Q: What surface of the target does this binder cover? The target is a J domain-containing protein from Panheteroptera.

Target sequence: METHYEVLGCPQSSSFEQLKCAYHDLALKHHPDKNSDGSPEMFSKIDDAWKTLRDPESRKNYDASLKQSEIEEQSLLFGSFSLKDLKYDPTHDVYSCDCRCGGTYSFSKKDFEEFNSYLVGCEDCSLVISVDLQT

Starting minibinder, 82 residues: PNEEEEEIIQEIIFFLLDILLFIQRAIRILREEFREERRKEREGPTKKHRERKRFLKRMILFLIRLYLRLLQIYKEAKRAQQ

This is the structural model for those sequences.
């Protein structure tokens, strides 16, 4: 999806004056009334970008929306499981499951600090899973 | 909430987004460091490499815990916002 900064051809760190100059140049280039090659669609995108980025408060809100779209909660965890999804060794009181790297996620009830969920790292790689500890 | 409370909530949201993205980047960097340490260990395994890998895994786990706690607070702040 094309950002307002990409429409204006400007970095997100651009100053107001840089955005203003880019807007004016592009608006003239794409103006449907002043350029026979002008695109009403492109002109509208340029105008929408400027209306958002020209105002400090609108720009702050827009930048926050871009930051929100970068939140990657799912990519931080390999998966979420319940205790029922794990192998259980009653002799040692150990829950486990296999990691795709060939290693193992393992823990015992003695390791629990939280009663509703627990994060477990793989013994061999840096992947992490979440286990729901239904009580 | 009144106009002043909404502005405070909005500023909290901006702050949490910056922290969340910072932690997310830190986790990515630590995972890259872990993979590089694994590569070096293949070439010459030492106790130092194992200790660094263990340290990196502990840091990654800690940061993921912190991230998920802050993300919950962020989601609650967004729900309070109208």
């Amino acid at each position: 999806m094309e950002t307002h900064y990409e429409v204006l051809g400007c970095p997100q760190s651009s100053s107001f004056e840089q955005l203003k100059c880019a807007y004016h140049d592009l608006a003239l280039k794409h103006h449907p009334d002043k350029n026979s090659d002008g695109s009403p669609e492109m002109f509208s995108k340029i105008d929408d970008a400027w209306k958002t980025l020209r105002d400090p408060e609108s720009r702050k809100n827009y930048d926050a929306s871009l930051k929100q779209s970068e939140i990657e909660e799912q990519s931080l965890l390999f998966g979420s499981f319940s205790l029922k999804d794990l192998k259980y060794d009653p002799t040692h009181d150990v829950y486990s499951c296999d990691c795709r790297c060939g290693g193992t996620y393992s823990f015992s009830k003695k390791d629990f600090e939280e009663f509703n969920s627990y994060l477990v790292g793989c013994e061999d790689c840096s992947l992490v899973i979440s286990v729901d500890l239904q009580t | 909430p009144n106009e002043e409370e909404e502005e405070i909530i909005q500023e909290i949201i901006f702050f949490l987004l910056d922290i969340l993205l910072f932690i997310q980047r830190a986790i990515r960097i630590l995972r890259e460091e872990f993979r590089e340490e694994r590569r070096k260990e293949r070439e010459g395994p030492t106790k130092k490499h194992r200790e660094r890998k263990r340290f990196l895994k502990r840091m990654i786990l800690f940061l993921i815990r912190l991230y998920l706690r802050l993300l919950q607070i962020y989601k609650e702040a967004k729900r309070a916002q109208q």

A: Its two helices cover a target helix, the loop that follows, and a nearby patch of strands and a cysteine-bearing loop. Nothing here is measured: structures and binding effects alike are computed predictions.

Q: Each step changes the parent sequence, the best binder so far. What does Gln24→Ile/Phe34→His/Leu61→Ile do?

A: Predicted binding is greatly reduced, with no reliable placement of the binder. In the parent, Gln24 on the first helix hydrogen-bonds to the backbone of target Glu70 and Glu72. An isoleucine side chain cannot, though any of the changes could contribute.

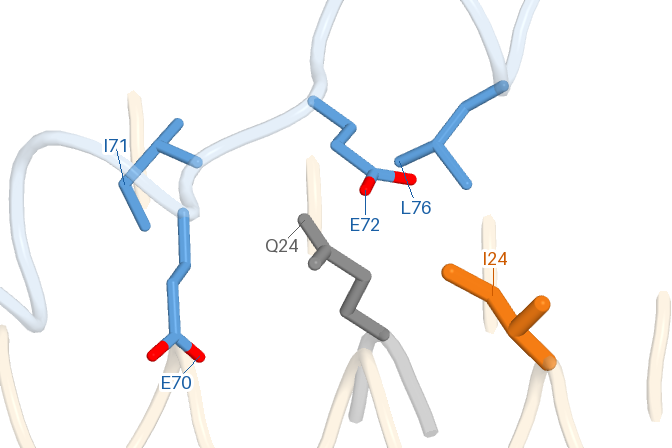
Gln24→Ile overlaid on the parent's pose, old side chain gray and new orange, with target Glu70, Ile71, Glu72 and Leu76 blue. In every panel, a dashed line is a polar contact in that particular model; some don't hold up in repeat predictions, and the text doesn't count them.

Q: And Leu20→Pro/Phe34→Thr/Tyr67→Ile?

A: This is expected to be a much weaker binder, with an uncertain pose. Proline probably disrupts the first helix where Leu20 meets target Ile71, and the aromatic rings against target Cys125 and Leu76 also go.

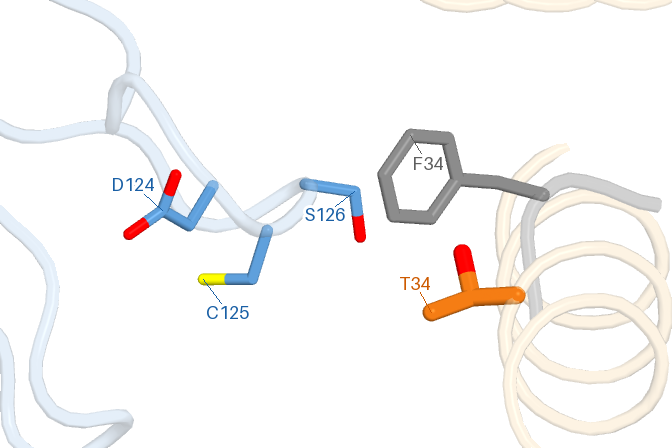
Phe34→Thr overlaid on the parent's pose, beside target Asp124, Cys125 and Ser126.

Q: What about Gln24→Ile/Phe34→His/Ala77→Asn?

A: Predicted binding is again sharply reduced, and no clear pose emerges. Binder Ala77 has no steady target contact, so suspicion falls on the changes shared with the first step.

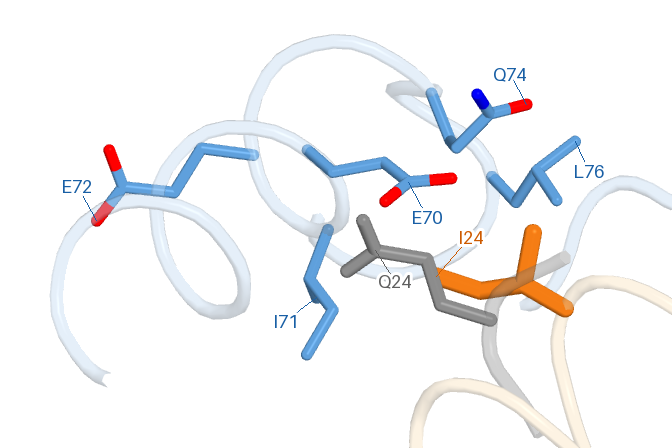
Gln24→Ile near target Glu70, Ile71, Glu72 and Gln74.

Q: How does Leu21→Met/Phe34→Leu/Ile64→Leu fare?

A: Predicted binding is essentially unchanged, so the parent sequence stays. Met21 keeps the same partners. Leu64, on the second helix, reaches beyond target Val128 to Leu76, Leu77 and Leu119, while binder Leu34 loses target Asp124 and Cys125. Gains and losses may cancel.

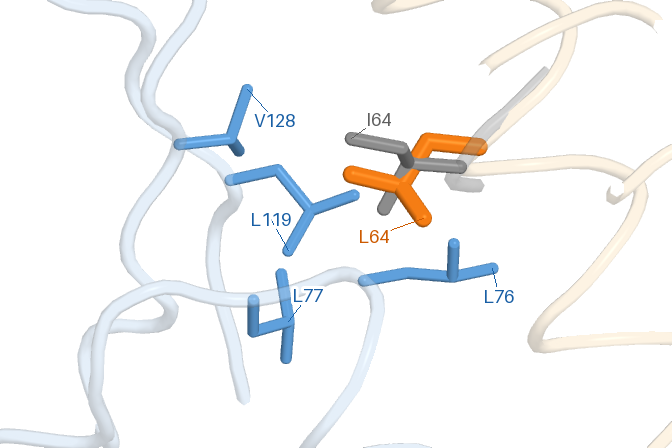
Ile64→Leu among target Leu76, Leu77, Leu119 and Val128.

Q: What comes of Glu6→Arg/Phe34→His/Leu71→Gln?

A: Predicted binding is improved, and this becomes the parent sequence. His34 keeps a ring against target Cys125 and Ser126, Gln71 gives up target Glu73, and Arg6 has no steady partner. Elsewhere, binder Gln24 shifts its hydrogen bonding to the backbone of target Ile71, and binder Arg25 forms a salt bridge with target Glu70. No change earns sole credit, but His34 is tolerated here, which implicates Ile24 in the earlier losses.

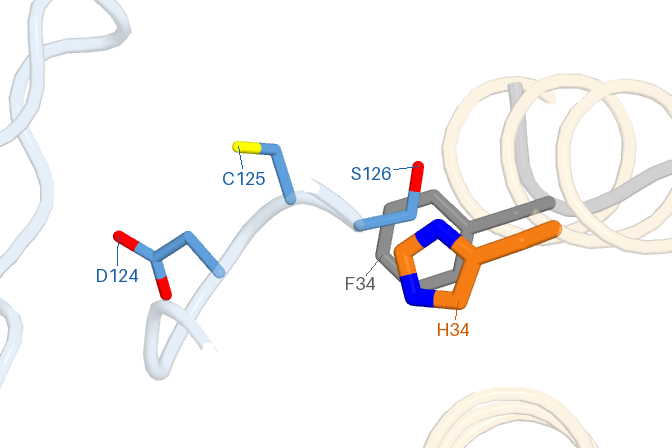
Phe34→His beside target Asp124, Cys125 and Ser126.

Q: And Gln10→Met/Tyr67→Phe/Leu68→Phe?

A: The design is predicted to bind more tightly, and all three changes carry forward. Met10 makes new contact with target Lys60 and Asn61. Phe67 holds target Leu76 and adds Ile71, while binder Phe68 moves from target Leu119 to Leu77. Broader nonpolar packing plausibly outweighs the lost salt bridge between binder Glu11 and target Lys60.

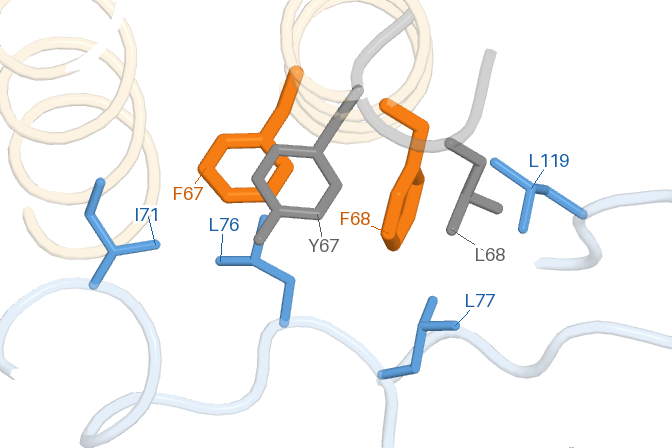
Tyr67→Phe/Leu68→Phe with target Ile71, Leu76, Leu77 and Leu119.

Q: What does Gln24→Glu/Lys57→Arg/Phe68→Tyr do?

A: It leaves predicted binding about the same and is not kept. Glu24 loses glutamine's hydrogen bonds to the backbone and sits near the like charge of target Glu70. Possibly in compensation, Arg57 lies along target Glu123 to Cys125, and Tyr68 adds target Leu76.

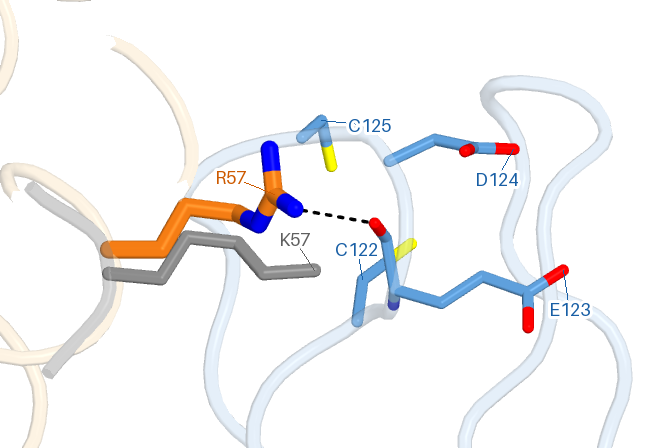
Lys57→Arg beside target Cys122, Glu123, Asp124 and Cys125.

Q: How about Phe14→His/Gln24→Ile/Phe55→Glu?

A: A much weaker binder is expected, without a dependable pose. Phe14's packing on the target helix is altered, while Phe55 has no steady contact to lose. The recurring suspect is Ile24, which cannot keep the hydrogen bonds to the backbone of target Ile71 and Gln74.

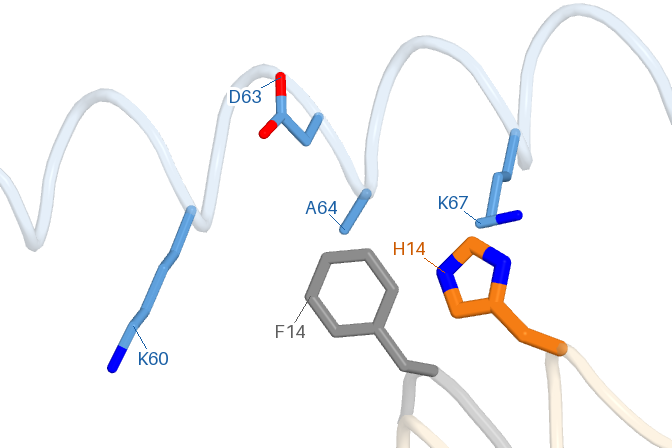
Phe14→His overlaid on the parent's pose, near target Lys60, Asp63, Ala64 and Lys67.

Q: And the step Leu17→Ile/Leu21→Glu/Leu61→Ala?

A: It is predicted to bind far more weakly, and its placement is unresolved. The parent's Leu17 and Leu21 both rest on target Lys67 and Ile71. Glu21 would bring negative charge beside target Glu70, isoleucine's branching may fit poorly, and Ala61 probably falls short of target Val128.

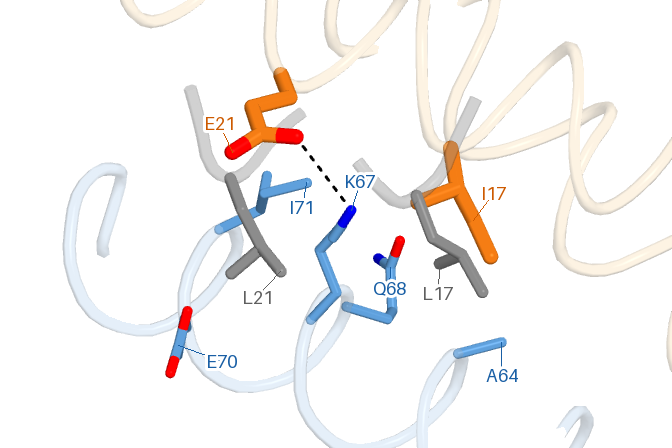
Leu17→Ile/Leu21→Glu with target Ala64, Lys67, Gln68, Glu70 and Ile71.

Q: What happens with Asp18→Leu/Phe67→Glu/Tyr74→Phe?

A: Predicted binding is greatly reduced. Leu18 loses the salt bridge to target Lys67. Glu67 leaves target Ile71 and sets a charge against the target's nonpolar Leu76. Phe74 still touches target Gln68 but lacks the hydroxyl that bonds to it. Each is a plausible cost.

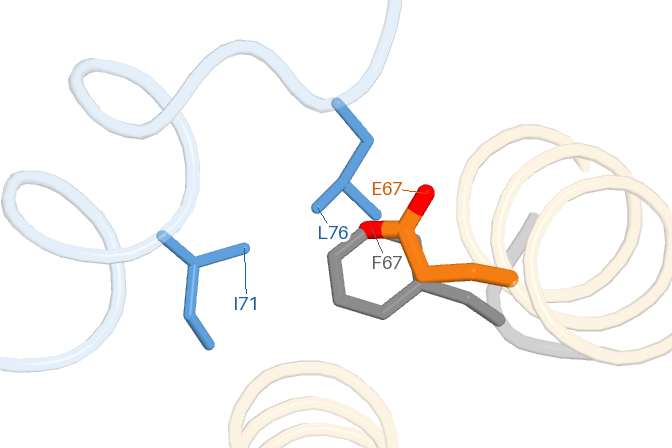
Phe67→Glu beside target Ile71 and Leu76.

Q: What about Leu21→Glu/Gln24→Tyr/Tyr74→Trp?

A: This variant is expected to be a far weaker binder, and it has no trustworthy pose. Glu21 again puts an acid at a packing position, and the bulkier residues may be unable to reproduce the hydrogen bonds of binder Gln24 and Tyr74.

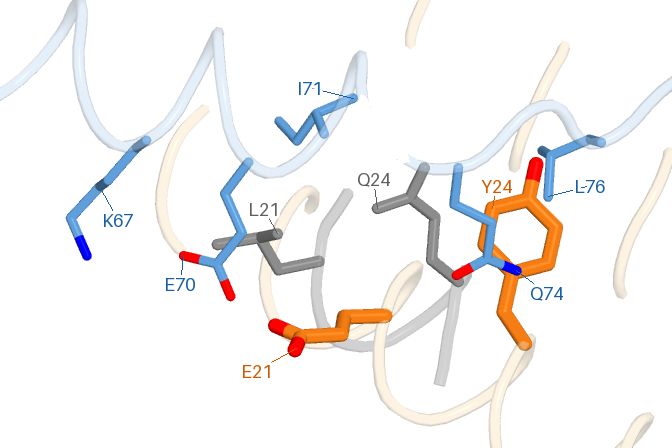
Leu21→Glu/Gln24→Tyr overlaid on the parent's pose, near target Lys67, Glu70, Ile71 and Gln74.

Q: And Leu17→Met/Asp18→Trp/Gln24→Met?

A: Much weaker binding is predicted, with no settled pose. Trp18 cannot form the salt bridge to target Lys67, and Met24 has roughly glutamine's length without its amide. Lost polar anchors are a likely cause.

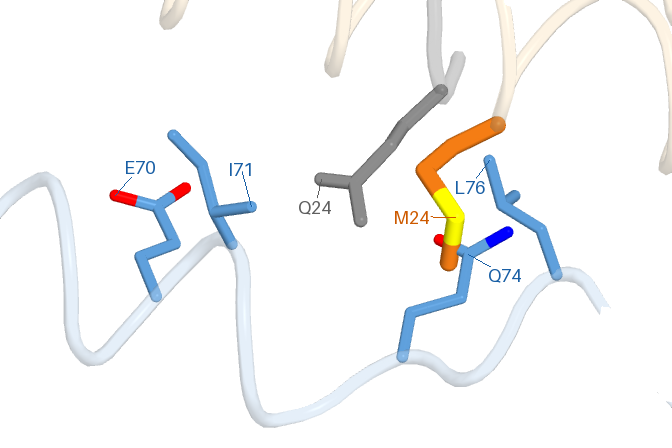
Gln24→Met overlaid on the parent's pose, near target Glu70, Ile71, Gln74 and Leu76.

Q: How does Phe14→His/Leu61→Ile/Ala80→Met fare?

A: It is expected to be a stronger binder and becomes the parent sequence. His14 still lies against target Asp63 and Ala64, and adds hydrogen bonds to target Lys67 and the backbone of Lys60, so a polar ring seems to suit this charged stretch. Binder Ile61 trades target Val128 for Leu119, and binder Met80 makes no steady contact. His14 and Ile61 each appear in an earlier loss alongside Ile24, further implicating that residue.

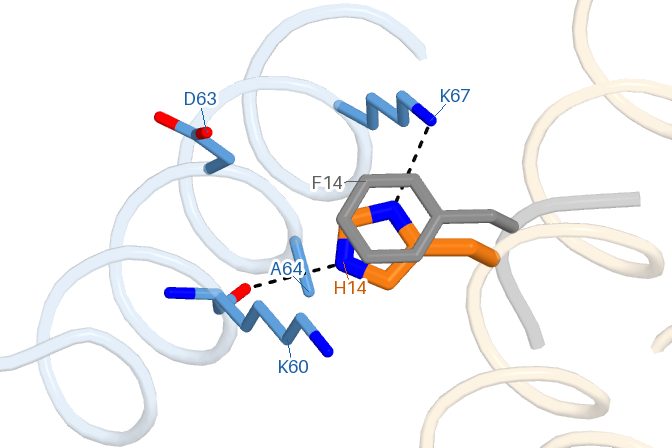
Phe14→His with target Lys60, Asp63, Ala64 and Lys67.

Q: What comes of His14→Tyr/Ile61→Leu/Arg65→Met?

A: Predicted binding is sharply reduced. Tyr14 keeps the hydrogen bond to the backbone of target Lys60 but loses the one to Lys67, and binder Gln81 loses its bond to target Asn61. Leu61 returns to target Val128, and Met65 settles on target Leu119, which arginine only grazes. These modest shifts do not fully explain so large a drop.

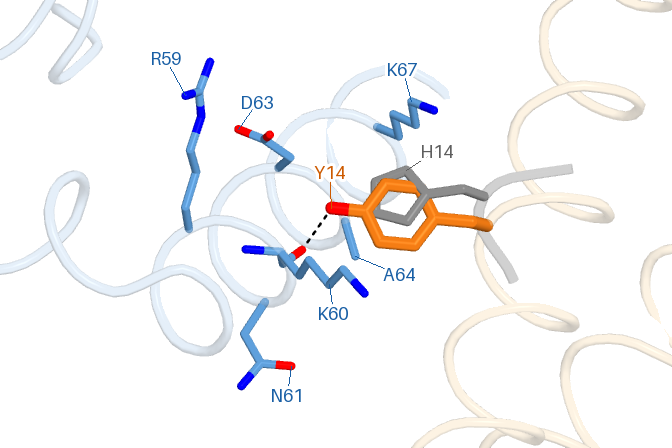
His14→Tyr near target Lys60, Asn61, Asp63, Ala64 and Lys67.

Q: And Asp18→Ser/Arg31→His/Arg65→Lys?

A: The variant is predicted to bind far more weakly and cannot be placed reliably. Ser18 removes the charge that pairs with target Lys67. His31 is probably too short to bridge the backbones of target Leu76 and Ser126 as arginine does.

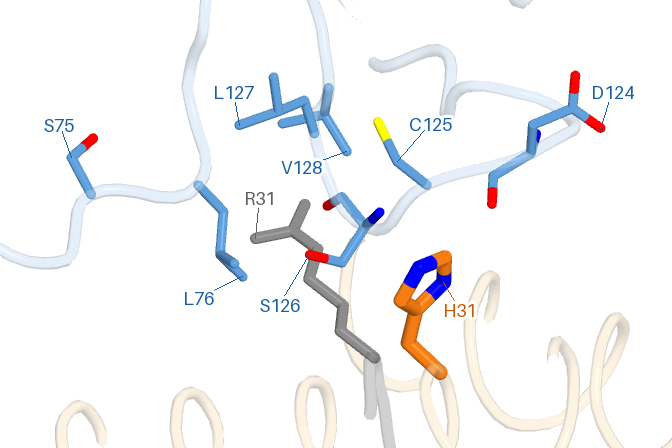
Arg31→His near target Ser75, Leu76, Cys125 and Ser126.

Q: What does Leu20→Ile/Gln24→Ile/Tyr74→Val do?

A: It greatly reduces predicted binding and leaves the pose in doubt. Ile24 again removes the amide, Val74 cannot hydrogen-bond to target Gln68, and Ile20 reshapes a side chain facing target Ile71. All three branch close to the backbone, which may also strain the helices.

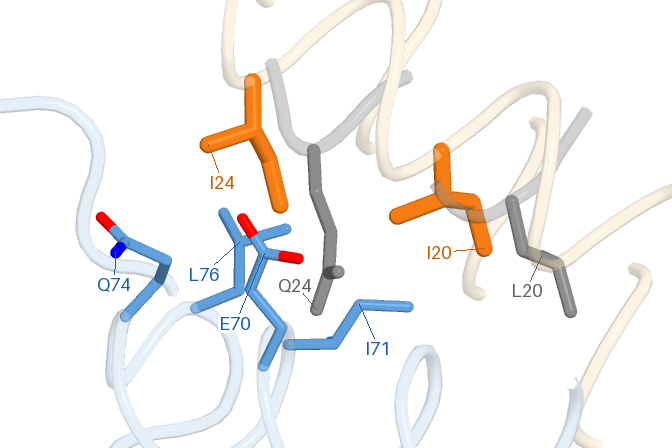
Leu20→Ile/Gln24→Ile near target Glu70, Ile71, Gln74 and Leu76.

Q: Which design is best overall?

A: The one carrying Glu6→Arg/Gln10→Met/Phe14→His/Phe34→His/Leu61→Ile/Tyr67→Phe/Leu68→Phe/Leu71→Gln/Ala80→Met. It is predicted to bind far more tightly than the start, with a confidently modelled interface.

Its sequence: PNEEEREIIMEIIHFLLDILLFIQRAIRILREEHREERRKEREGPTKKHRERKRFLKRMIIFLIRLFFRLQQIYKEAKRMQQ

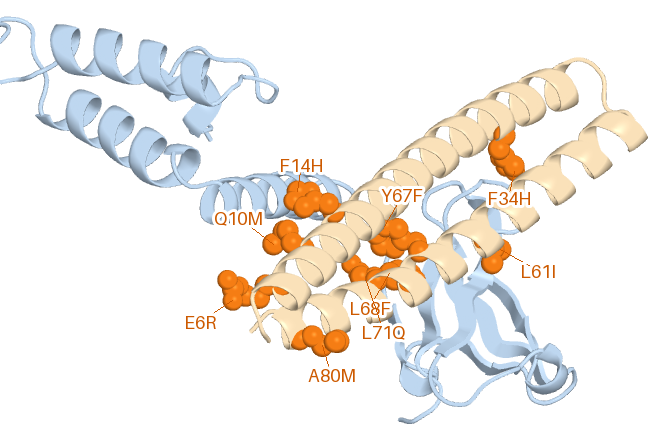
The whole final complex, target pale blue and binder pale orange, with side chains that differ from the start as orange spheres.

Q: What does this target want from a binder?

A: The predictions favor a nonpolar core: binder Leu17, Leu20 and Leu21 along the target helix, with binder Ile61, Ile64, Phe67 and Phe68 covering target Ile71, Leu76, Leu77, Leu119 and Val128.

Around that core they favor well-placed polar groups. Binder His14 and Asp18 engage target Lys67, and binder Tyr74 bonds to target Gln68. The binder's Gln24, Arg31 and Lys57 donate hydrogen bonds to the target's backbone. At the edges, binder His34 rests on the cysteine-bearing loop, Met10 meets target Lys60, and Arg6 pairs with target Glu57 in the final model.

They disfavor nonpolar or aromatic residues at binder position 24, acids at 21 or 67, proline within the first helix, and losing Asp18, Arg31 or the Tyr74 hydroxyl. Because the changes come in groups, each of these preferences is an inference.